# Side-chain changes in a minibinder against IscX

The starting design is a 79-residue helical minibinder with an arginine-rich tail. Its target is the Fe-S assembly protein IscX from Chloroflexota.

Target: MVYTYRERLSGKLTLLSEHEPELYWDSTYAIVVSLMEHHPSRRPTDVGLAELAALIEALPGFQDDPAQATEQFLLDILTVWYEEAT

Starting design: QSILEKIEEILERILLQLLNMKDALEASGGLSDEIREIFKELFAVIFKLIRIVRRSSRYRRRRRRRRRRRRRRRRRRKQ

Modelled complex:
Amino acid sequence: MVYTYRERLSGKLTLLSEHEPELYWDSTYAIVVSLMEHHPSRRPTDVGLAELAALIEALPGFQDDPAQATEQFLLDILTVWYEEAT
Amino acid sequence: QSILEKIEEILERILLQLLNMKDALEASGGLSDEIREIFKELFAVIFKLIRIVRRSSRYRRRRRRRRRRRRRRRRRRKQ
């Protein structure tokens, strides 16, 4: 089933349809899957933690507070990304 | 197993220090192409070692599944 965008007339409704995954800093596998989908040419060996955080913050469905990123969250994501890409 | 956990923690600490060293060299203009390639090789080795340690524990596969379930219980300001 394709995504169907429907505007809600009542203003505060969000869509709605589903199914961008909701991403928080501890959503390690979902973030890695999304990174590989949206950045298929990037490699974890070529990305520093600051750039990794920026890539994650720009992912569709990212809903966490950027100020809550930690080095441990980013290292977990980076190491799992390597595992999934190789 | 606590020894495997210690090894993983040490490898992650090494990886963090290498990332910080690369960033410091880059900021000071000391990151030549040759040094950049050495860092890529070091990162690849550390990533491979972390993978080996994680795969040596049969409980790591089951913990990856449990970590996915834990994320769903995190918070729900939206629910």

On the binder's first helix, L15, L16 and L19 lie against target L75, E71 and L49, respectively. On its second, F47 spreads across target P44, T45, L78, T79 and Y82, with K40, K48, R51 and R54 making contacts around it. The tail reaches a separate patch that includes target E22, D26 and D64.

Every structure and binding outcome here comes from prediction, with nothing measured. Each step changes one binder residue and is compared with the working design, the best one up to that point.

## K40M

K40M is predicted to impair binding. The lysine on the second helix forms a salt bridge with target D46, whereas methionine only grazes T45 and D46. The binder shifts, and its F47 leaves target P44. Methionine has a similar length but no charge, so the missing ion pair is a likely cause.

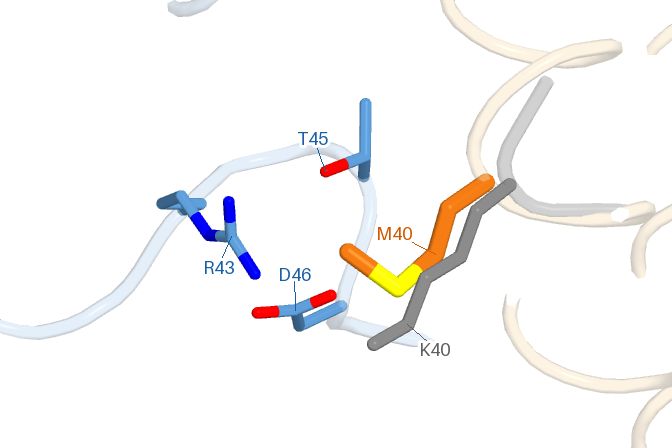
K40M near target R43, T45 and D46, with the old side chain gray, the new one orange and target residues blue. The close-ups each come from a single predicted structure, whose polar contacts are dashed; the text follows the consensus of the predictions, so the two can differ.

## R54T

Predicted affinity falls with R54T. Arginine hydrogen-bonds to target T79 from the second helix, while threonine makes no lasting contact, probably because it is too short. The binder also moves, losing the salt bridge between its K78 and target E22.

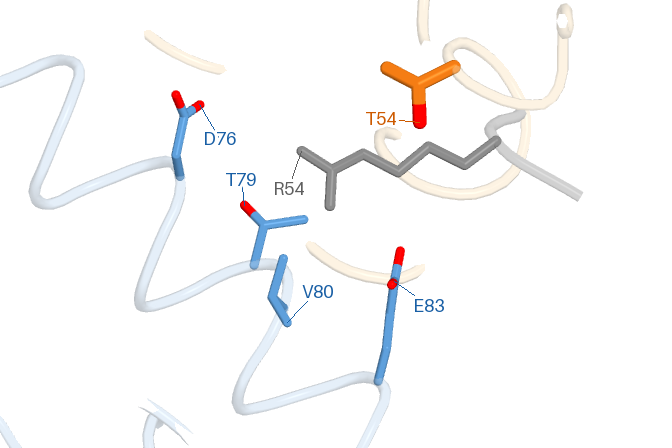
R54T beside target D76, T79, V80 and E83.

## K48E

K48E is computed to be favorable and enters the working design. Lysine simply rests against target Y82; glutamate keeps that contact and adds a hydrogen bond, a natural role for a carboxylate beside a tyrosine hydroxyl. In the adjusted pose, binder R51 also bonds to the backbone of target T86. These gains seem to outweigh the loss of the bridge from binder K78 to target E22.

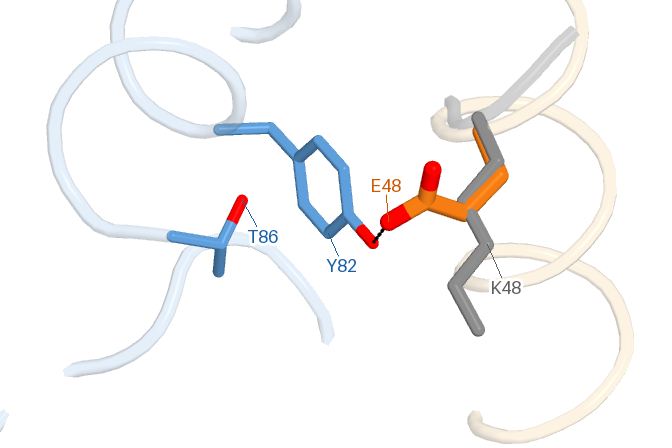
K48E with target Y82 and T86.

## R63K

R63K is predicted to be harmless but brings no gain, so it is set aside. Neither side chain at this loop position holds a contact with the target, although the pose shifts.

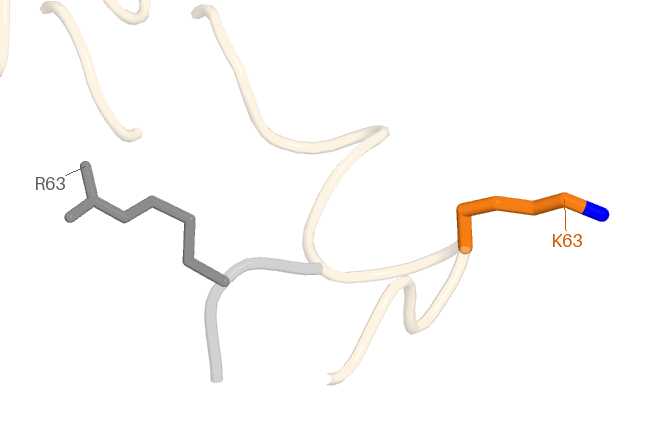
R63K, with the old binder laid onto the new pose and no target residue close enough to draw.

## R64P

With R64P, predicted affinity holds level, and the working design stays. Proline removes a charge and restricts the loop's backbone. The binder repositions, but neither residue engages the target.

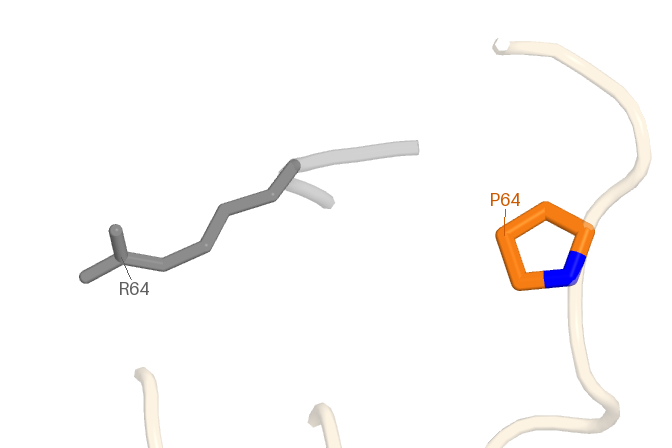
R64P, with the earlier binder overlaid on the new pose and no target residue in range.

## K40R

K40R is computed to be neutral and is not kept. Arginine preserves the salt bridge to target D46, though it lacks the lysine's packing there, and binder F43 slips off target T45. Set beside the methionine result, this suggests that positive charge matters more than exact shape at position 40.

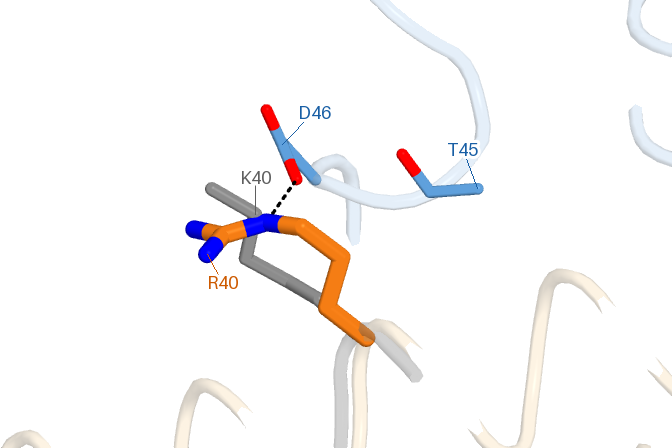
K40R next to target T45 and D46.

## L16D

L16D is expected to hurt badly. Leucine on the first helix packs against target E71; aspartate touches L75 but brings a negative charge close to E71. As the binder shifts, its E12 loses target L75 and its L19 loses L78. Charge repulsion and poorer nonpolar packing probably both contribute, and new tail contacts with target Y24 and D26 do not compensate.

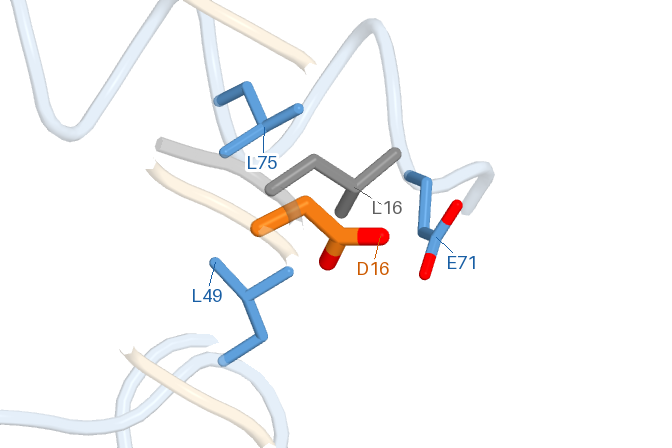
L16D among target L49, E71 and L75.

## R77L

R77L leaves predicted affinity about where it was and is dropped. This arginine, on the third helix, only brushes target Q68. Leucine finds no steady partner in the shifted pose, so little appears to be at stake.

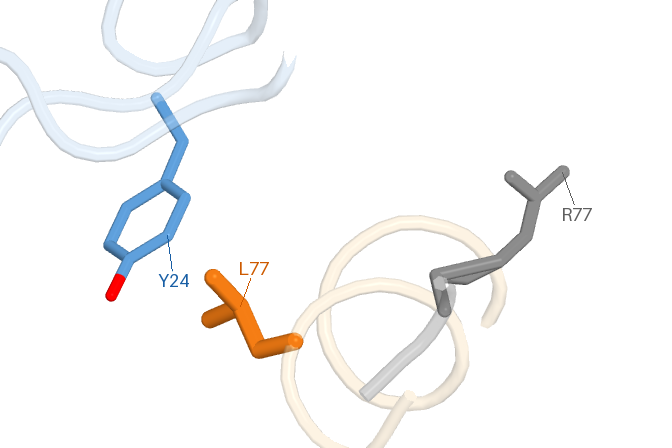
R77L near target Y24, with the old binder superimposed on the new pose.

## R64K

R64K is predicted to be harmless, with no benefit to carry forward. Lysine, like arginine, stays clear of the target. Keeping the charge here fares much like removing it with proline.

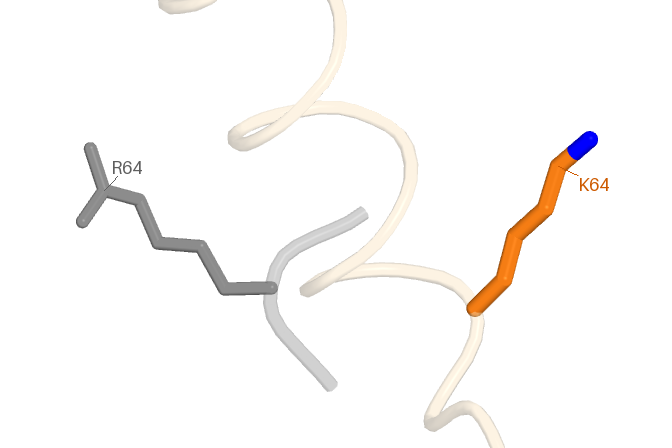
R64K, with the previous binder placed on the new pose and no target residue nearby to draw.

## R51W

Predicted affinity falls sharply with R51W. From the second helix, arginine lies against target E83 and T86 and hydrogen-bonds to T86, including its backbone. Tryptophan keeps only the E83 contact, and the pose shifts. A bulky, rigid ring seems a poor substitute for a flexible cation at this acidic end of the target.

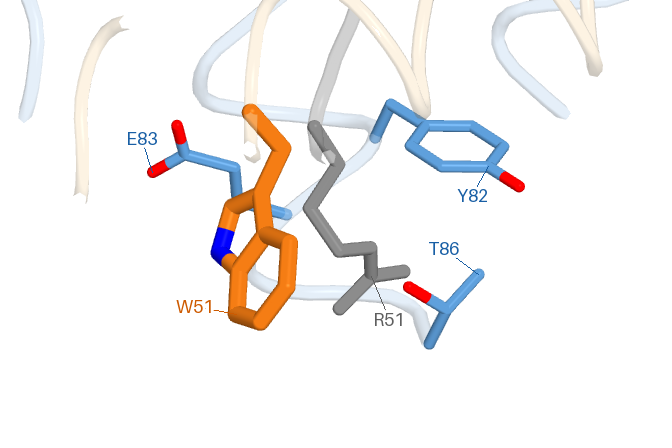
R51W facing target Y82, E83 and T86.

## R51Q

R51Q is computed to be unfavorable, though less severely than tryptophan. Glutamine likewise touches E83 and loses T86 as the binder moves. Since it can donate hydrogen bonds, polarity alone seems insufficient; the position probably needs arginine's reach, its charge or both.

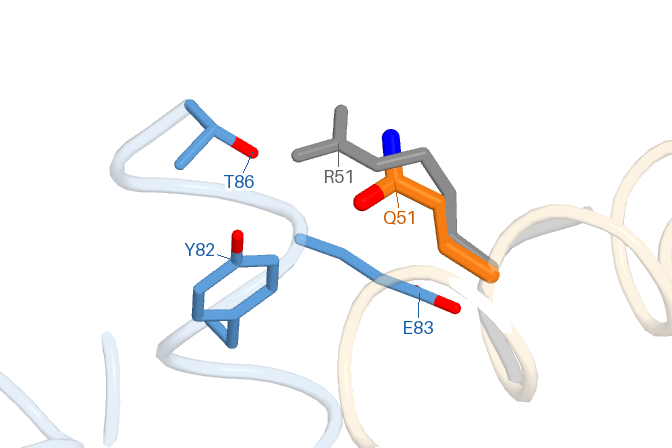
R51Q alongside target Y82, E83 and T86.

## L15E

L15E is predicted to be very harmful. Both side chains touch target L75, but glutamate puts a carboxylate against a nonpolar surface, where shedding water is likely to be costly. The disturbance spreads across both helices: binder E12 leaves target L75, F47 leaves P44, and R51 loses its backbone bond to T86. Binder I50 gains contact with T79, to little apparent benefit.

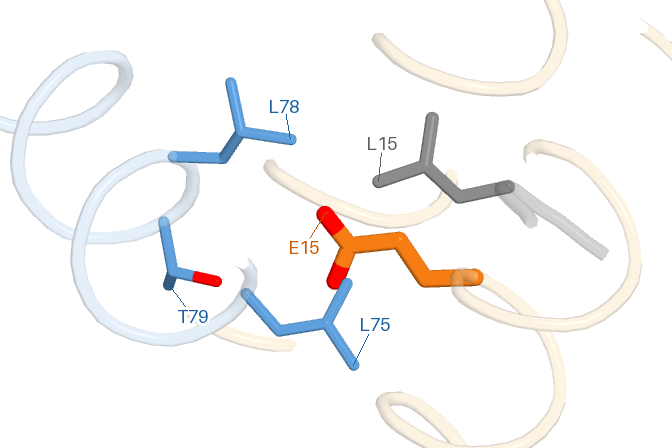
L15E against target L75, L78 and T79.

## R77H

R77H makes no appreciable difference to predicted binding and is not adopted. Histidine gives up the faint contact with target Q68, as leucine does. The pose shifts and binder R69 gains a salt bridge to target D26, without a net advantage.

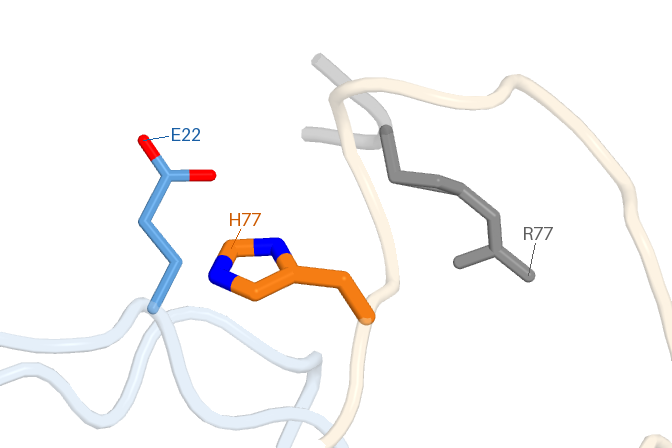
R77H near target E22, with the old binder laid over the new pose.

## Q79F

Q79F is expected neither to help nor to hurt, so glutamine stays. The binder's last residue has no stable target contact in either form. Despite a shift in pose, the added ring finds no surface to cover.

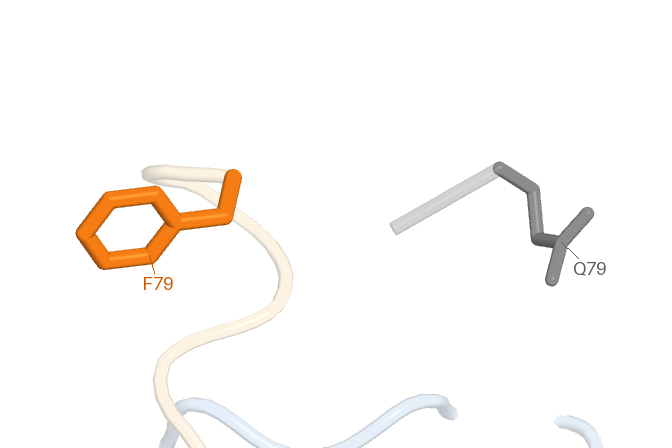
Q79F, with the old binder overlaid on the new pose and no target residue within drawing distance.

## A44L

Predicted affinity is essentially unchanged by A44L, which is left out. Alanine on the second helix skims target T45 and Y82, while leucine packs properly against T45. However, binder L19 loses target L78, and K40 loses both its packing and its salt bridge with D46. The gain and the losses may cancel.

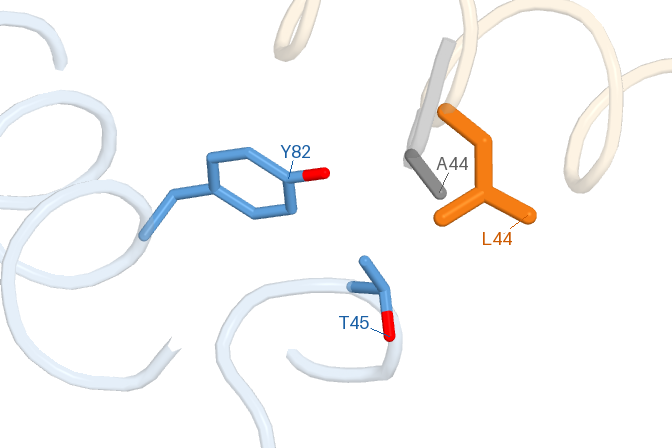
A44L by target T45 and Y82.

## F47L

F47L is predicted to improve binding and joins K48E in the working design. Phenylalanine touches target P44, T45, L78, T79 and Y82, whereas leucine retains only T79 and Y82, so the local contacts do not explain the gain.

The smaller side chain may let the helices settle differently. Binder K22 now hydrogen-bonds to the backbone of target D46, and R51 packs against Y82. In exchange, K40 stops packing on D46, and R51 gives up its backbone bond to T86.

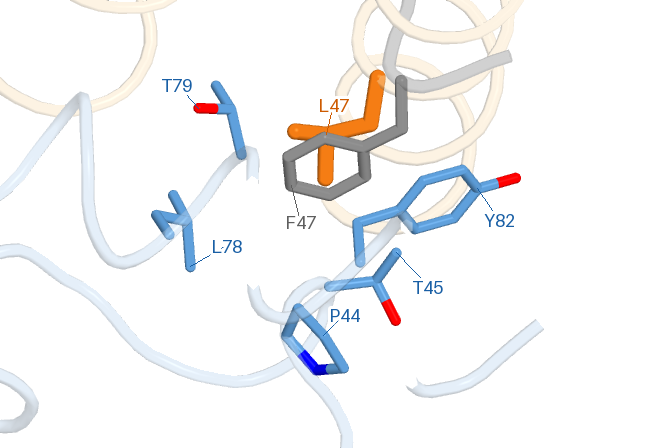
F47L amid target P44, T45, L78, T79 and Y82.

## R67W

R67W is computed to be neutral and goes no further. The loop arginine has no steady partner, while tryptophan rests against target Y29 in a shifted pose. An aromatic contact made from a probably flexible loop may be worth little.

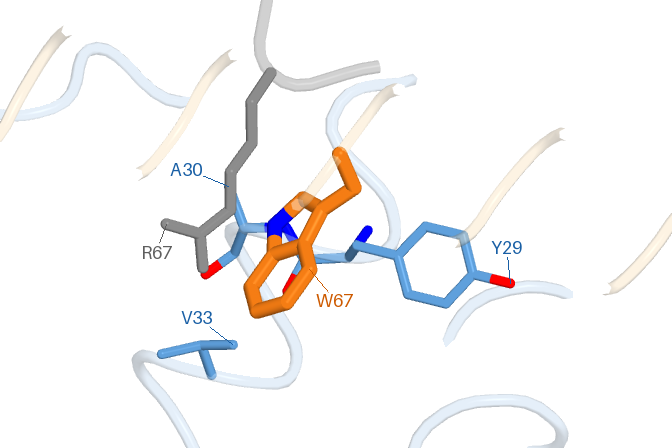
R67W near target Y29, A30 and V33.

## E12F

E12F is expected to hurt. Glutamate on the first helix packs against target L75; phenylalanine keeps that contact and extends to T79, while binder L19 gains target G48. These added contacts do not account for the decline. One possibility is that this partly polar edge suits a water-friendly side chain better.

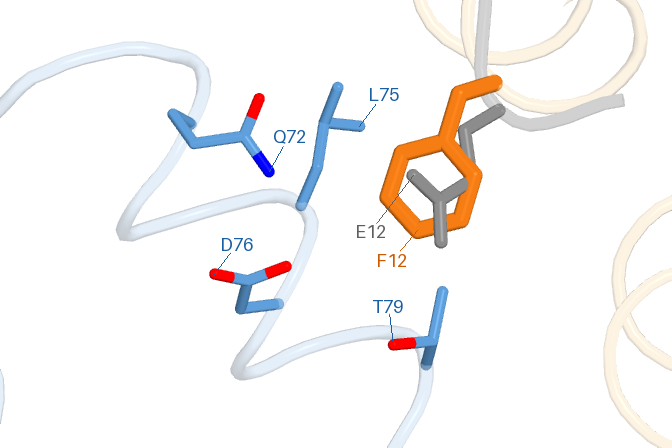
E12F beside target Q72, L75, D76 and T79.

## N20K

Predicted affinity rises with N20K, and the change is kept. Asparagine on the first helix hydrogen-bonds to target E71. Lysine both packs against E71 and forms a salt bridge with it, and binder L19 reaches target G48 as the pose adjusts. Charge pairing is the likely benefit, consistent with the predicted penalty for aspartate at binder position 16, beside the same glutamate.

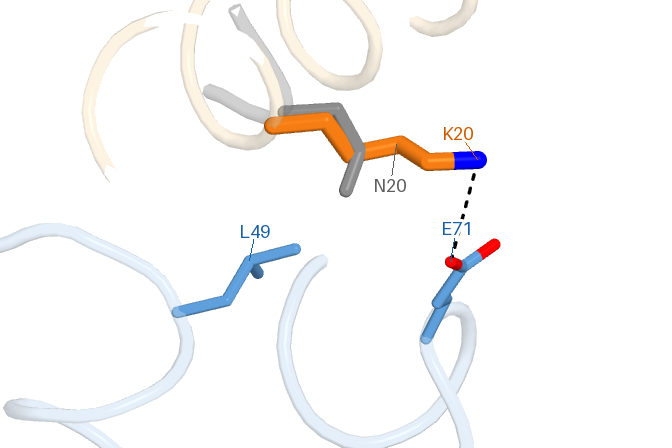
N20K with target L49 and E71.

## The design with K48E + F47L + N20K

The best design overall carries these three changes. It is predicted to bind far better than the starting design, and its interface is modelled with confidence.

Final design: QSILEKIEEILERILLQLLKMKDALEASGGLSDEIREIFKELFAVILELIRIVRRSSRYRRRRRRRRRRRRRRRRRRKQ

Its steady contacts all come from the first two helices. The tail no longer holds the target, K40 no longer pairs with target D46, and R51 lies against Y82 and E83 rather than T86. Binder D23 hydrogen-bonds to the backbone of target L49 and A50, and R54 adds a salt bridge to E83.

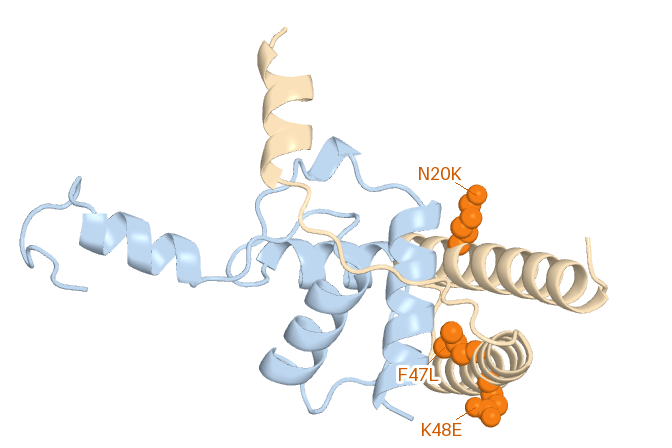
The final complex, with the target pale blue, the binder pale orange and side chains that differ from the start as orange spheres.

## What this target wants

The predictions favor a nonpolar center with well-matched polar residues around it. Binder L15, L16 and L19 cover target L75, E71, L49 and L78, while F43, L47 and I50 meet T45, T79 and Y82. Leucine is preferred to phenylalanine at position 47, and acidic replacements at 15 and 16 carry large predicted penalties.

Around that center, the models favor lysine at binder position 20 for target E71, glutamate at 48 for Y82, and arginines at 51 and 54 for the stretch around T79 and E83. Binder K22 and D23 supply backbone hydrogen bonds, though neither was varied. Lysine or arginine at 40 is preferred to methionine, even though the D46 bridge is absent from the final model.

The predictions argue against replacing R51 or R54 with uncharged residues, and against adding aromatic bulk at binder position 12 simply to gain contact. None of the tail changes tried moves predicted affinity appreciably, so the evidence favors concentrating on the fit and charge pairing of the first two helices.